Designing a minibinder against a DUF2164 family protein

A phenylalanine on a loop marks the binding site of this target, a DUF2164 family protein from Paenibacillaceae. The rest of the site is largely helical and rich in acidic side chains, and a 94-residue minibinder meets it with two helices. All structures and binding effects here come from computation, not from experiment.

Target sequence: MNETQGMRDQLHDCFLDIRGVKPSEEQIIIVAEEIPSFIKGLAQQWGWFDTEVREKLYLWLESKYSK

Starting binder: SLGLSKKERRFLEEIMEKERPYLERLRRVLEKKLAEMSPEEAEKLAKKYEERVLSNADKAFDAFRAKKGVKPEELSPEVREEFMRRVREFLPRQ

Folding the sequences together gives this model.
């Protein structure tokens, strides 16, 4: 439960960086289910604020949601 | 003045190398946004961005320390302070 908040914080930050707007709650829920298992696995091991986890999440989101 | 141990300097170097690509990307995004704003709007956005980046960096420090198997008491407070200072220097301020 509390680990989910870390994920949501990172998604919020990444969306602001990539799209320039705050994501809706609905978007966060949808995207959270789509995050690749290997990224979720790293986050479970090292935390959502780990630098490598943040970088991998950003690159995945950028490939998916950048135009 | 207090010097950092060799272990502490290595730790600092490693976390900075991990953070640098992320910080470089954030700086490019922020600079692009700031270039399209009035000075007053740019100052407000830059300050909010700085607060967010520093908050994330502080938590990233703890995550990286834990990943390396280093206990909190094994690093002097100066290591975190220097890391945070370097992160701040990476962001546009003016």
């Amino acid at each position: 439960m509390n680990e989910t908040q870390g994920m949501r914080d990172q998604l919020h930050d990444c969306f602001l960086d990539i799209r320039g707007v705050k994501p809706s709650e609905e978007q966060i829920i949808i995207v959270a289910e789509e995050i690749p298992s290997f990224i979720k696995g790293l986050a479970q091991q090292w935390g959502w604020f780990d630098t490598e986890v943040r970088e991998k999440l950003y690159l995945w989101l950028e490939s998916k949601y950048s135009k | 003045s207090l010097g950092l141990s060799k272990k502490e300097r290595r730790f600092l170097e490693e976390i900075m190398e991990k953070e640098r690509p992320y910080l470089e990307r954030l700086r490019r995004v922020l600079e692009k946004k700031l270039a399209e704003m009035s000075p007053e709007e740019a100052e407000k956005l830059a300050k909010k961005y700085e607060e967010r980046v520093l908050s994330n960096a502080d938590k990233a420090f703890d995550a990286f320390r834990a990943k390396k198997g280093v206990k909190p008491e094994e690093l002097s407070p100066e290591v975190r302070e220097e890391f945070m200072r370097r992160v701040r220097e990476f962001l546009p301020r003016q």

Each mutant carries one substitution in the binder and is compared with the parent, meaning the best design so far.

Q: R25, on binder helix 1, forms a salt bridge with target E55 and rests against Y58. Does R25->F help or hurt?

A: It is predicted to hurt badly. The mutant has no reliably modelled position on the target. A positive charge probably suits this acidic stretch better than an uncharged ring does.

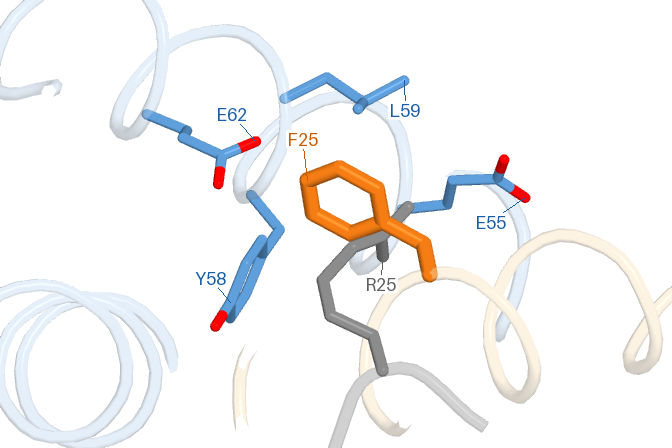
R25->F near target E55, Y58, L59 and E62, with the old side chain gray, the new one orange and target residues blue. These views use one predicted model apiece and draw its polar contacts as dashes; the text follows the consensus of the predictions, so the two can differ.

Q: K33, on binder helix 1, hydrogen-bonds to the backbone of target L16. What should K33->L do to target engagement?

A: Engagement is predicted to weaken. No dependable bound arrangement emerges, so contacts cannot explain the loss, though leucine lacks lysine's reach and polar tip.

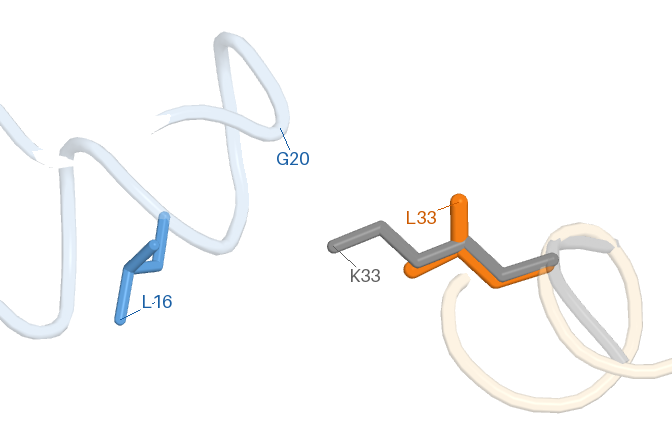
K33->L, overlaid on the parent's pose, near target L16 and G20.

Q: L26, on binder helix 1, only grazes target D17. Is binding preserved in the L26->R mutant?

A: Preserved and improved, by prediction, and this becomes the parent. R26 forms salt bridges with target D13 and D17 and lies against D17 and Y58, so the gain likely comes from placing a positive charge by two carboxylates. Binder R25 switches its salt bridge from target E55 to E62, while binder K33 loses its bond to L16 and binder R52 its bridge to D17.

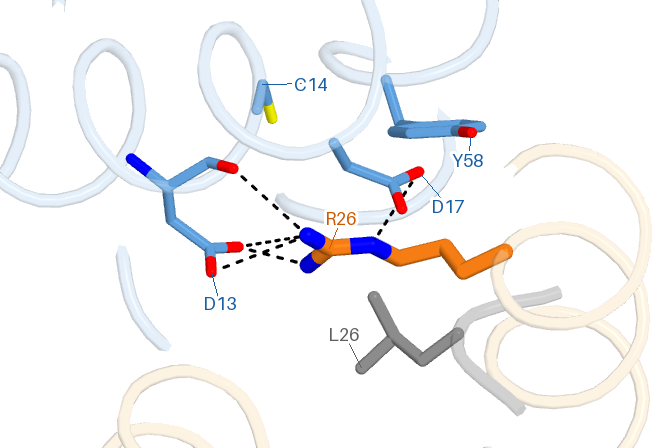
L26->R near target D13, C14, D17 and Y58.

Q: K48, on binder helix 2, leans on target L16. Does K48->F help or hurt?

A: Neither, as modelled, so the parent stays. The ring touches target H12 as well as L16, but the added contact brings no evident benefit.

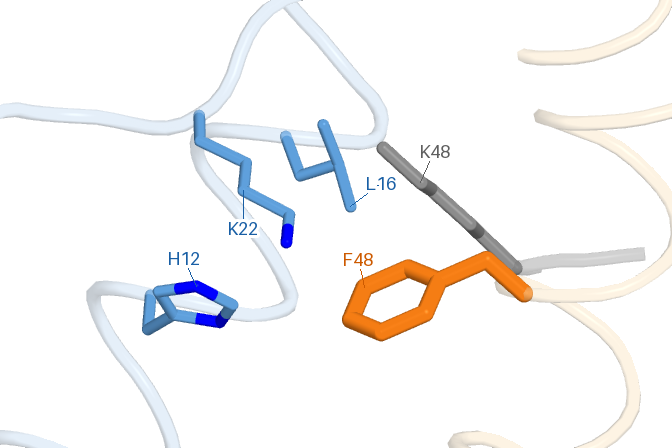
K48->F near target H12, L16 and K22.

Q: Y22, on binder helix 1, sits against target R54, E55 and Y58. What is the consequence of Y22->L for engagement?

A: Much stronger engagement is predicted, and L22 joins R26 in the parent. Leucine touches the same three residues. Elsewhere, binder R26 shifts its packing from target D17 to D13, binder R52 reaches L16, and binder K33 reaches G20 while losing a backbone hydrogen bond to I18. The smaller side chain may let the helices settle more snugly.

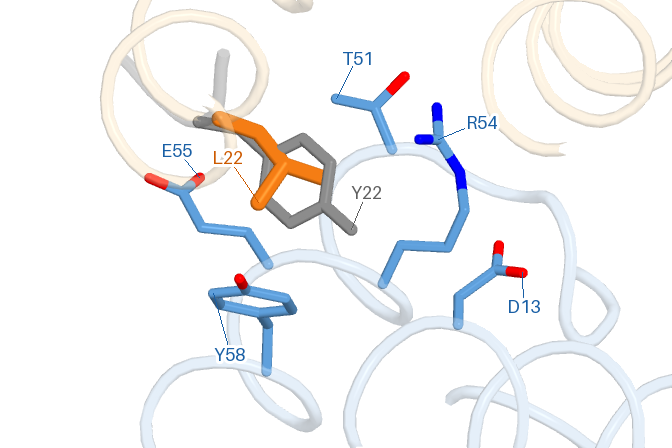
Y22->L near target D13, T51, R54, E55 and Y58.

Q: Y49, on binder helix 2, contacts target D17. Does binding survive Y49->L?

A: Predicted binding is greatly reduced. Leucine touches target L16 and D17, but binder R26, V29 and R52 each lose a packing contact. The tyrosine may support these neighbours, and its hydroxyl may better suit the acidic surroundings.

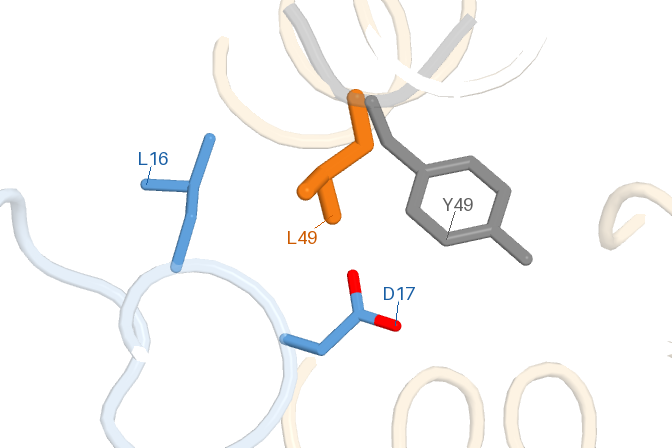
Y49->L near target L16 and D17.

Q: E19, on binder helix 1, touches and hydrogen-bonds to target T51 and forms a salt bridge with R54. Does E19->A help or hurt?

A: It hurts a great deal in the prediction. Alanine only brushes T51, and a new salt bridge from binder K18 to target E52 does not compensate. Losing both of glutamate's polar links is the likely cause.

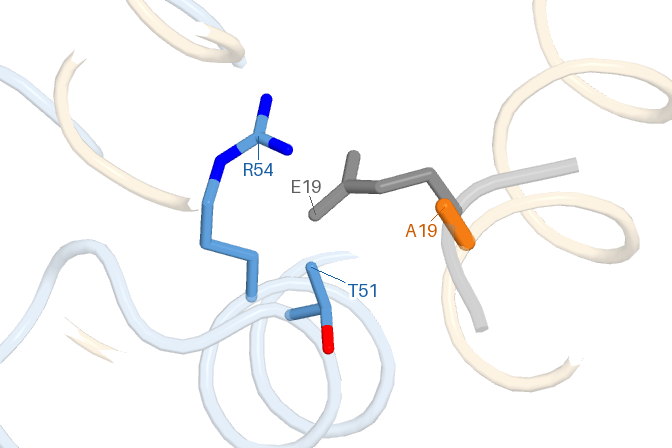
E19->A near target T51 and R54.

Q: R52, on binder helix 2, hydrogen-bonds to the backbone of target D9, lies along H12, D13 and L16, and forms a salt bridge with D13. How should R52->L affect engagement?

A: Expect far weaker engagement. Leucine still touches D13 and L16 but makes neither polar link, and binder R26 also loses its salt bridge to target D13. The arginine seems to hold together a charged network around that aspartate.

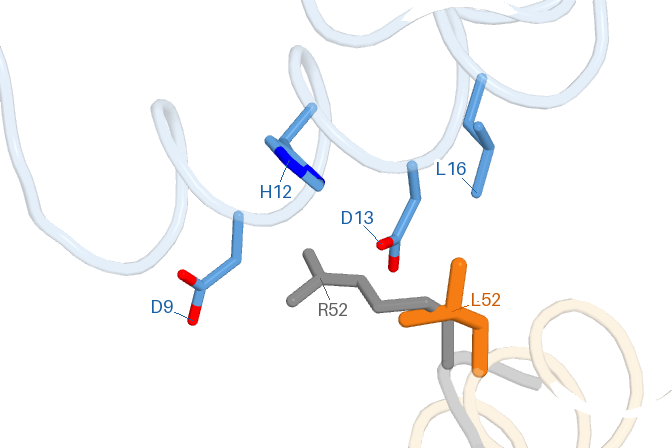
R52->L near target D9, H12, D13 and L16.

Q: K59, on binder helix 2, pairs its charge with target D9 and rests on F49, the loop phenylalanine. Is binding preserved with K59->N?

A: Yes, predicted binding is essentially preserved, and the parent is kept. Asparagine retains the F49 contact without the salt bridge, which suggests that this charge pair contributes little.

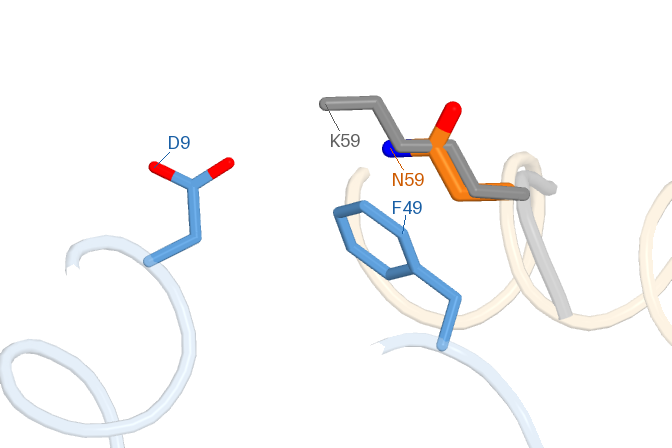
K59->N near target D9 and F49.

Q: In the current parent, binder K33 lies across target I18, R19 and G20. Does K33->R help or hurt?

A: The computed effect is a large loss. Arginine hydrogen-bonds to the I18 backbone and touches R19 and G20, but binder R26, V29 and K59 each give up a contact. The charge is unchanged, so the broader tip may be nudging the binder out of place.

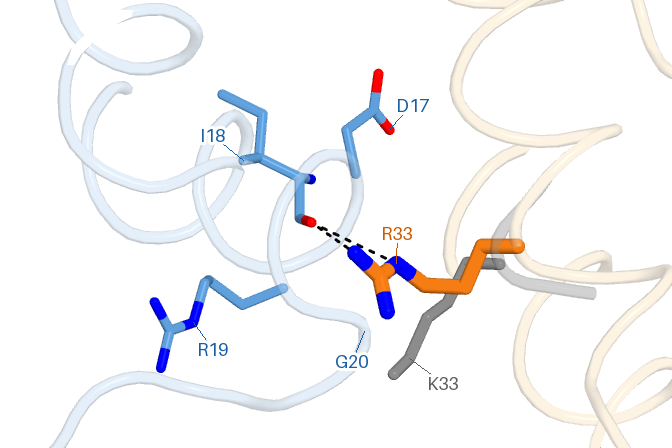
K33->R near target D17, I18, R19 and G20.

Q: Binder R52 spans target D9, H12, D13 and L16. What does R52->Q mean for engagement?

A: Engagement is predicted to fall sharply. Glutamine keeps only a packing contact with D13, and binder K48 ends up near the like-charged target K22. Polarity alone apparently cannot replace arginine's length and charge.

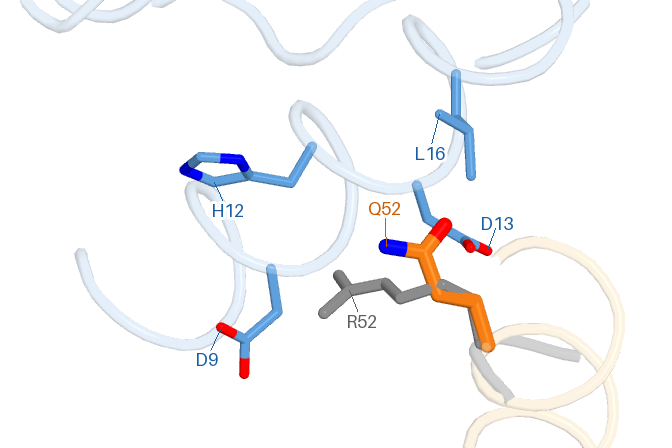
R52->Q near target D9, H12, D13 and L16.

Q: Binder E19 links to both target T51 and R54. Is binding preserved in the E19->V mutant?

A: No, modelled binding is much reduced. Valine scarcely reaches T51, binder L22 leaves target Y58, and binder R25 swings from target E62 back to E55. As with alanine, a short nonpolar group seems unable to secure this end of the interface.

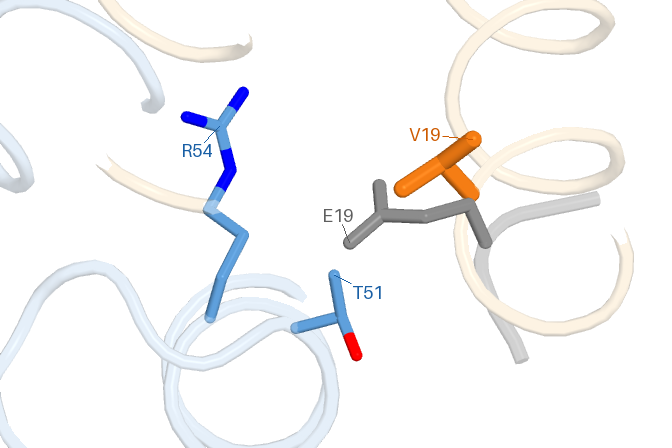
E19->V near target T51 and R54.

Q: Besides bonding to target T51 and R54, binder E19 packs against T51. Does E19->F help or hurt?

A: It is predicted to hurt severely. The ring lies against T51 without the hydrogen bond or salt bridge, and binder R26 comes close to the like-charged target R54. Filling the space appears to be no substitute for the carboxylate.

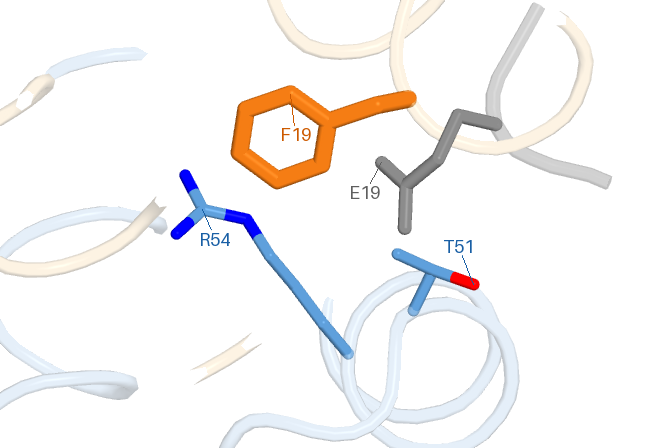
E19->F near target T51 and R54.

Q: Binder K59 contacts target D9 and F49. What follows for engagement from K59->W?

A: Far weaker engagement is expected. Tryptophan touches F49, but binder R26 loses its hold on target D13, and binder R52 its bond to the D9 backbone. Since asparagine removes the charge without harm, bulk is the likelier problem.

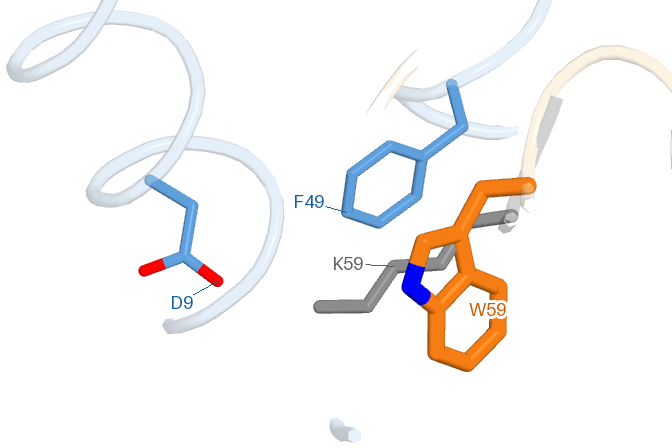
K59->W near target D9 and F49.

Q: V29, on binder helix 1, nestles against target D17 and I18. Does binding hold up with V29->Y?

A: No, it is predicted to decline. Tyrosine keeps both contacts, adds target Y58 and E62, and hydrogen-bonds to E62. However, binder K33, L45 and Y49 lose contact with target R19, G20 and D17 respectively, so the large ring may gain its contacts at its neighbours' expense.

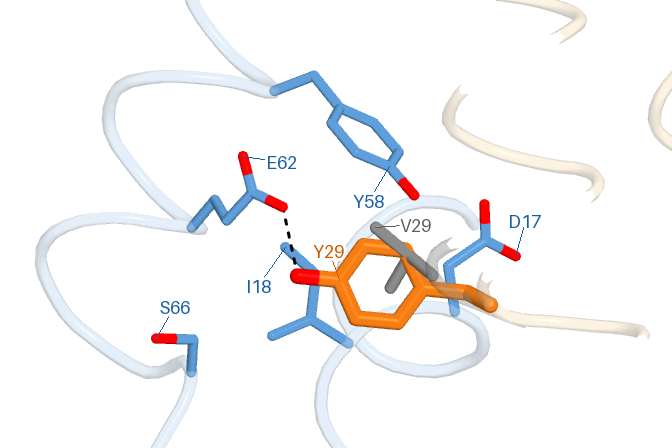
V29->Y near target D17, I18, Y58, E62 and S66.

Q: F11, on binder helix 1, makes no lasting contact with the target. Does F11->Y help or hurt?

A: Neither, by prediction, and the parent stands. Tyrosine also has no consistent partner, which probably explains the tolerance, although binder R52 slips off target L16.

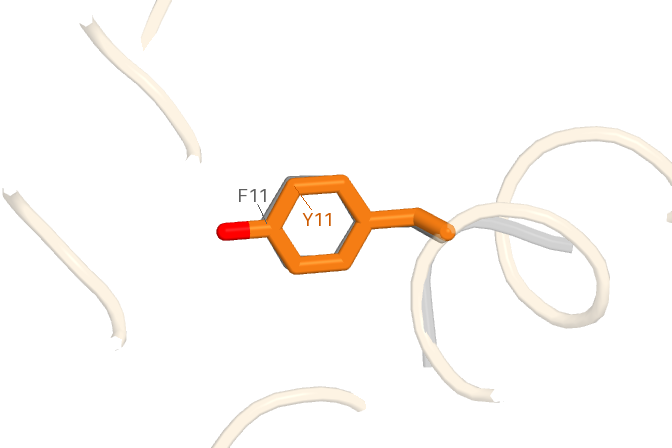
F11->Y, with no target residue close enough to be drawn.

Q: E36, on binder helix 1, has no persistent target contact either. How should E36->A change engagement?

A: Computed engagement is weaker. Alanine makes no stable contact, while binder V29 loses target D17 and I18, and binder R26 shifts its packing from D13 to D17. Contacts at position 36 do not explain this, and the effect may be indirect.

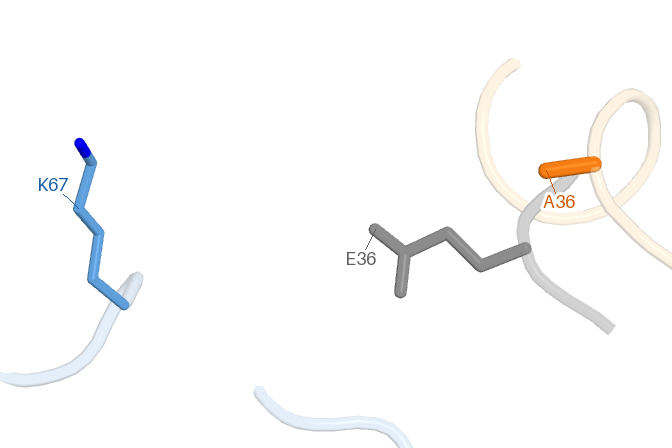
E36->A near target K67.

Q: Binder K33 covers target I18, R19 and G20, where a helix gives way to a loop. Is binding preserved with K33->A?

A: No, predicted binding drops steeply. Alanine keeps none of those contacts, and binder R52 loses its bond to the target D9 backbone. Taken with leucine and arginine, this suggests that the spot suits a long, slender side chain with a small polar tip.

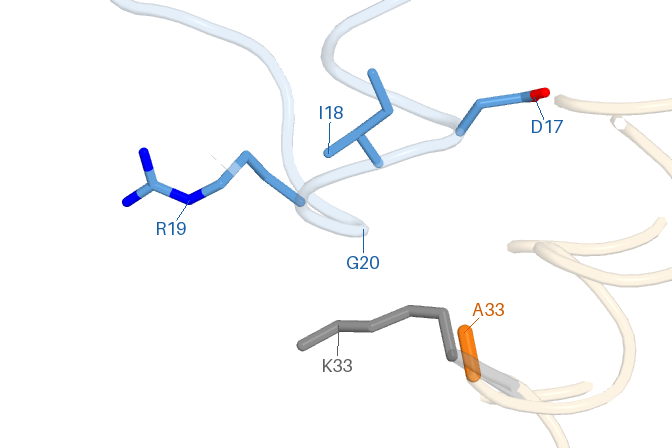
K33->A near target D17, I18, R19 and G20.

Q: The carboxylate of binder E19 engages target T51 and R54. Does E19->Q help or hurt?

A: It hurts heavily as modelled, and the mutant cannot be placed on the target with any certainty. Glutamine has nearly glutamate's shape and can still hydrogen-bond, which points to the negative charge as the feature that matters.

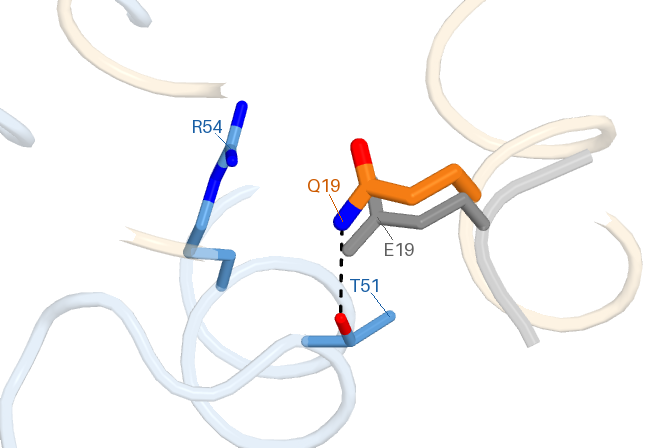
E19->Q near target T51 and R54.

The best design of the series is Y22->L + L26->R. It is predicted to bind far better than the starting binder, and its interface is modelled with confidence.

Final binder: SLGLSKKERRFLEEIMEKERPLLERRRRVLEKKLAEMSPEEAEKLAKKYEERVLSNADKAFDAFRAKKGVKPEELSPEVREEFMRRVREFLPRQ

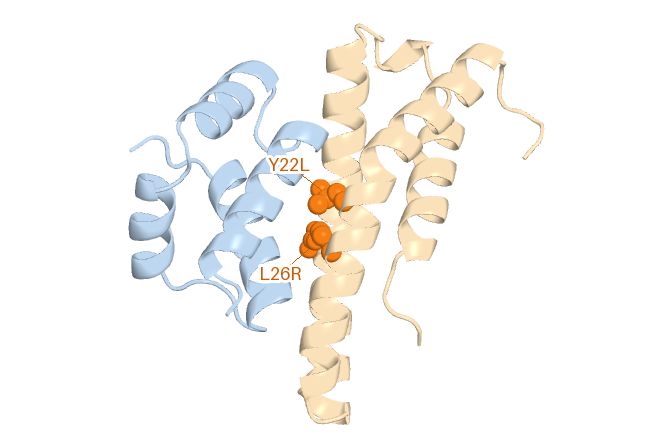
The final complex, with the target pale blue, the binder pale orange and the side chains changed by Y22->L + L26->R as orange spheres.

The predictions favor a binder that matches this target's charges at particular places. Arginines at binder positions 26 and 52 converge on target D13, with R26 also pairing with D17, and binder R25 meets target E62. Position 19 calls for the opposite charge, a glutamate that engages target T51 and R54. Every uncharged replacement tried at 19, 25 or 52 fares far worse.

Around these charges, fit seems to count for more than added contact. The models prefer leucine to tyrosine at binder position 22, against target R54, E55 and Y58. They also favor a compact valine at 29 and a tyrosine at 49 beside target D17, and a lysine at 33 across target I18 to G20. Binder positions 11, 48 and 59 tolerate tyrosine, phenylalanine and asparagine respectively, without gain. The predictions argue against large rings at 29 and 59, against treating arginine as equivalent to lysine at 33, and against assuming that a binder residue without target contacts, such as E36, is free to change.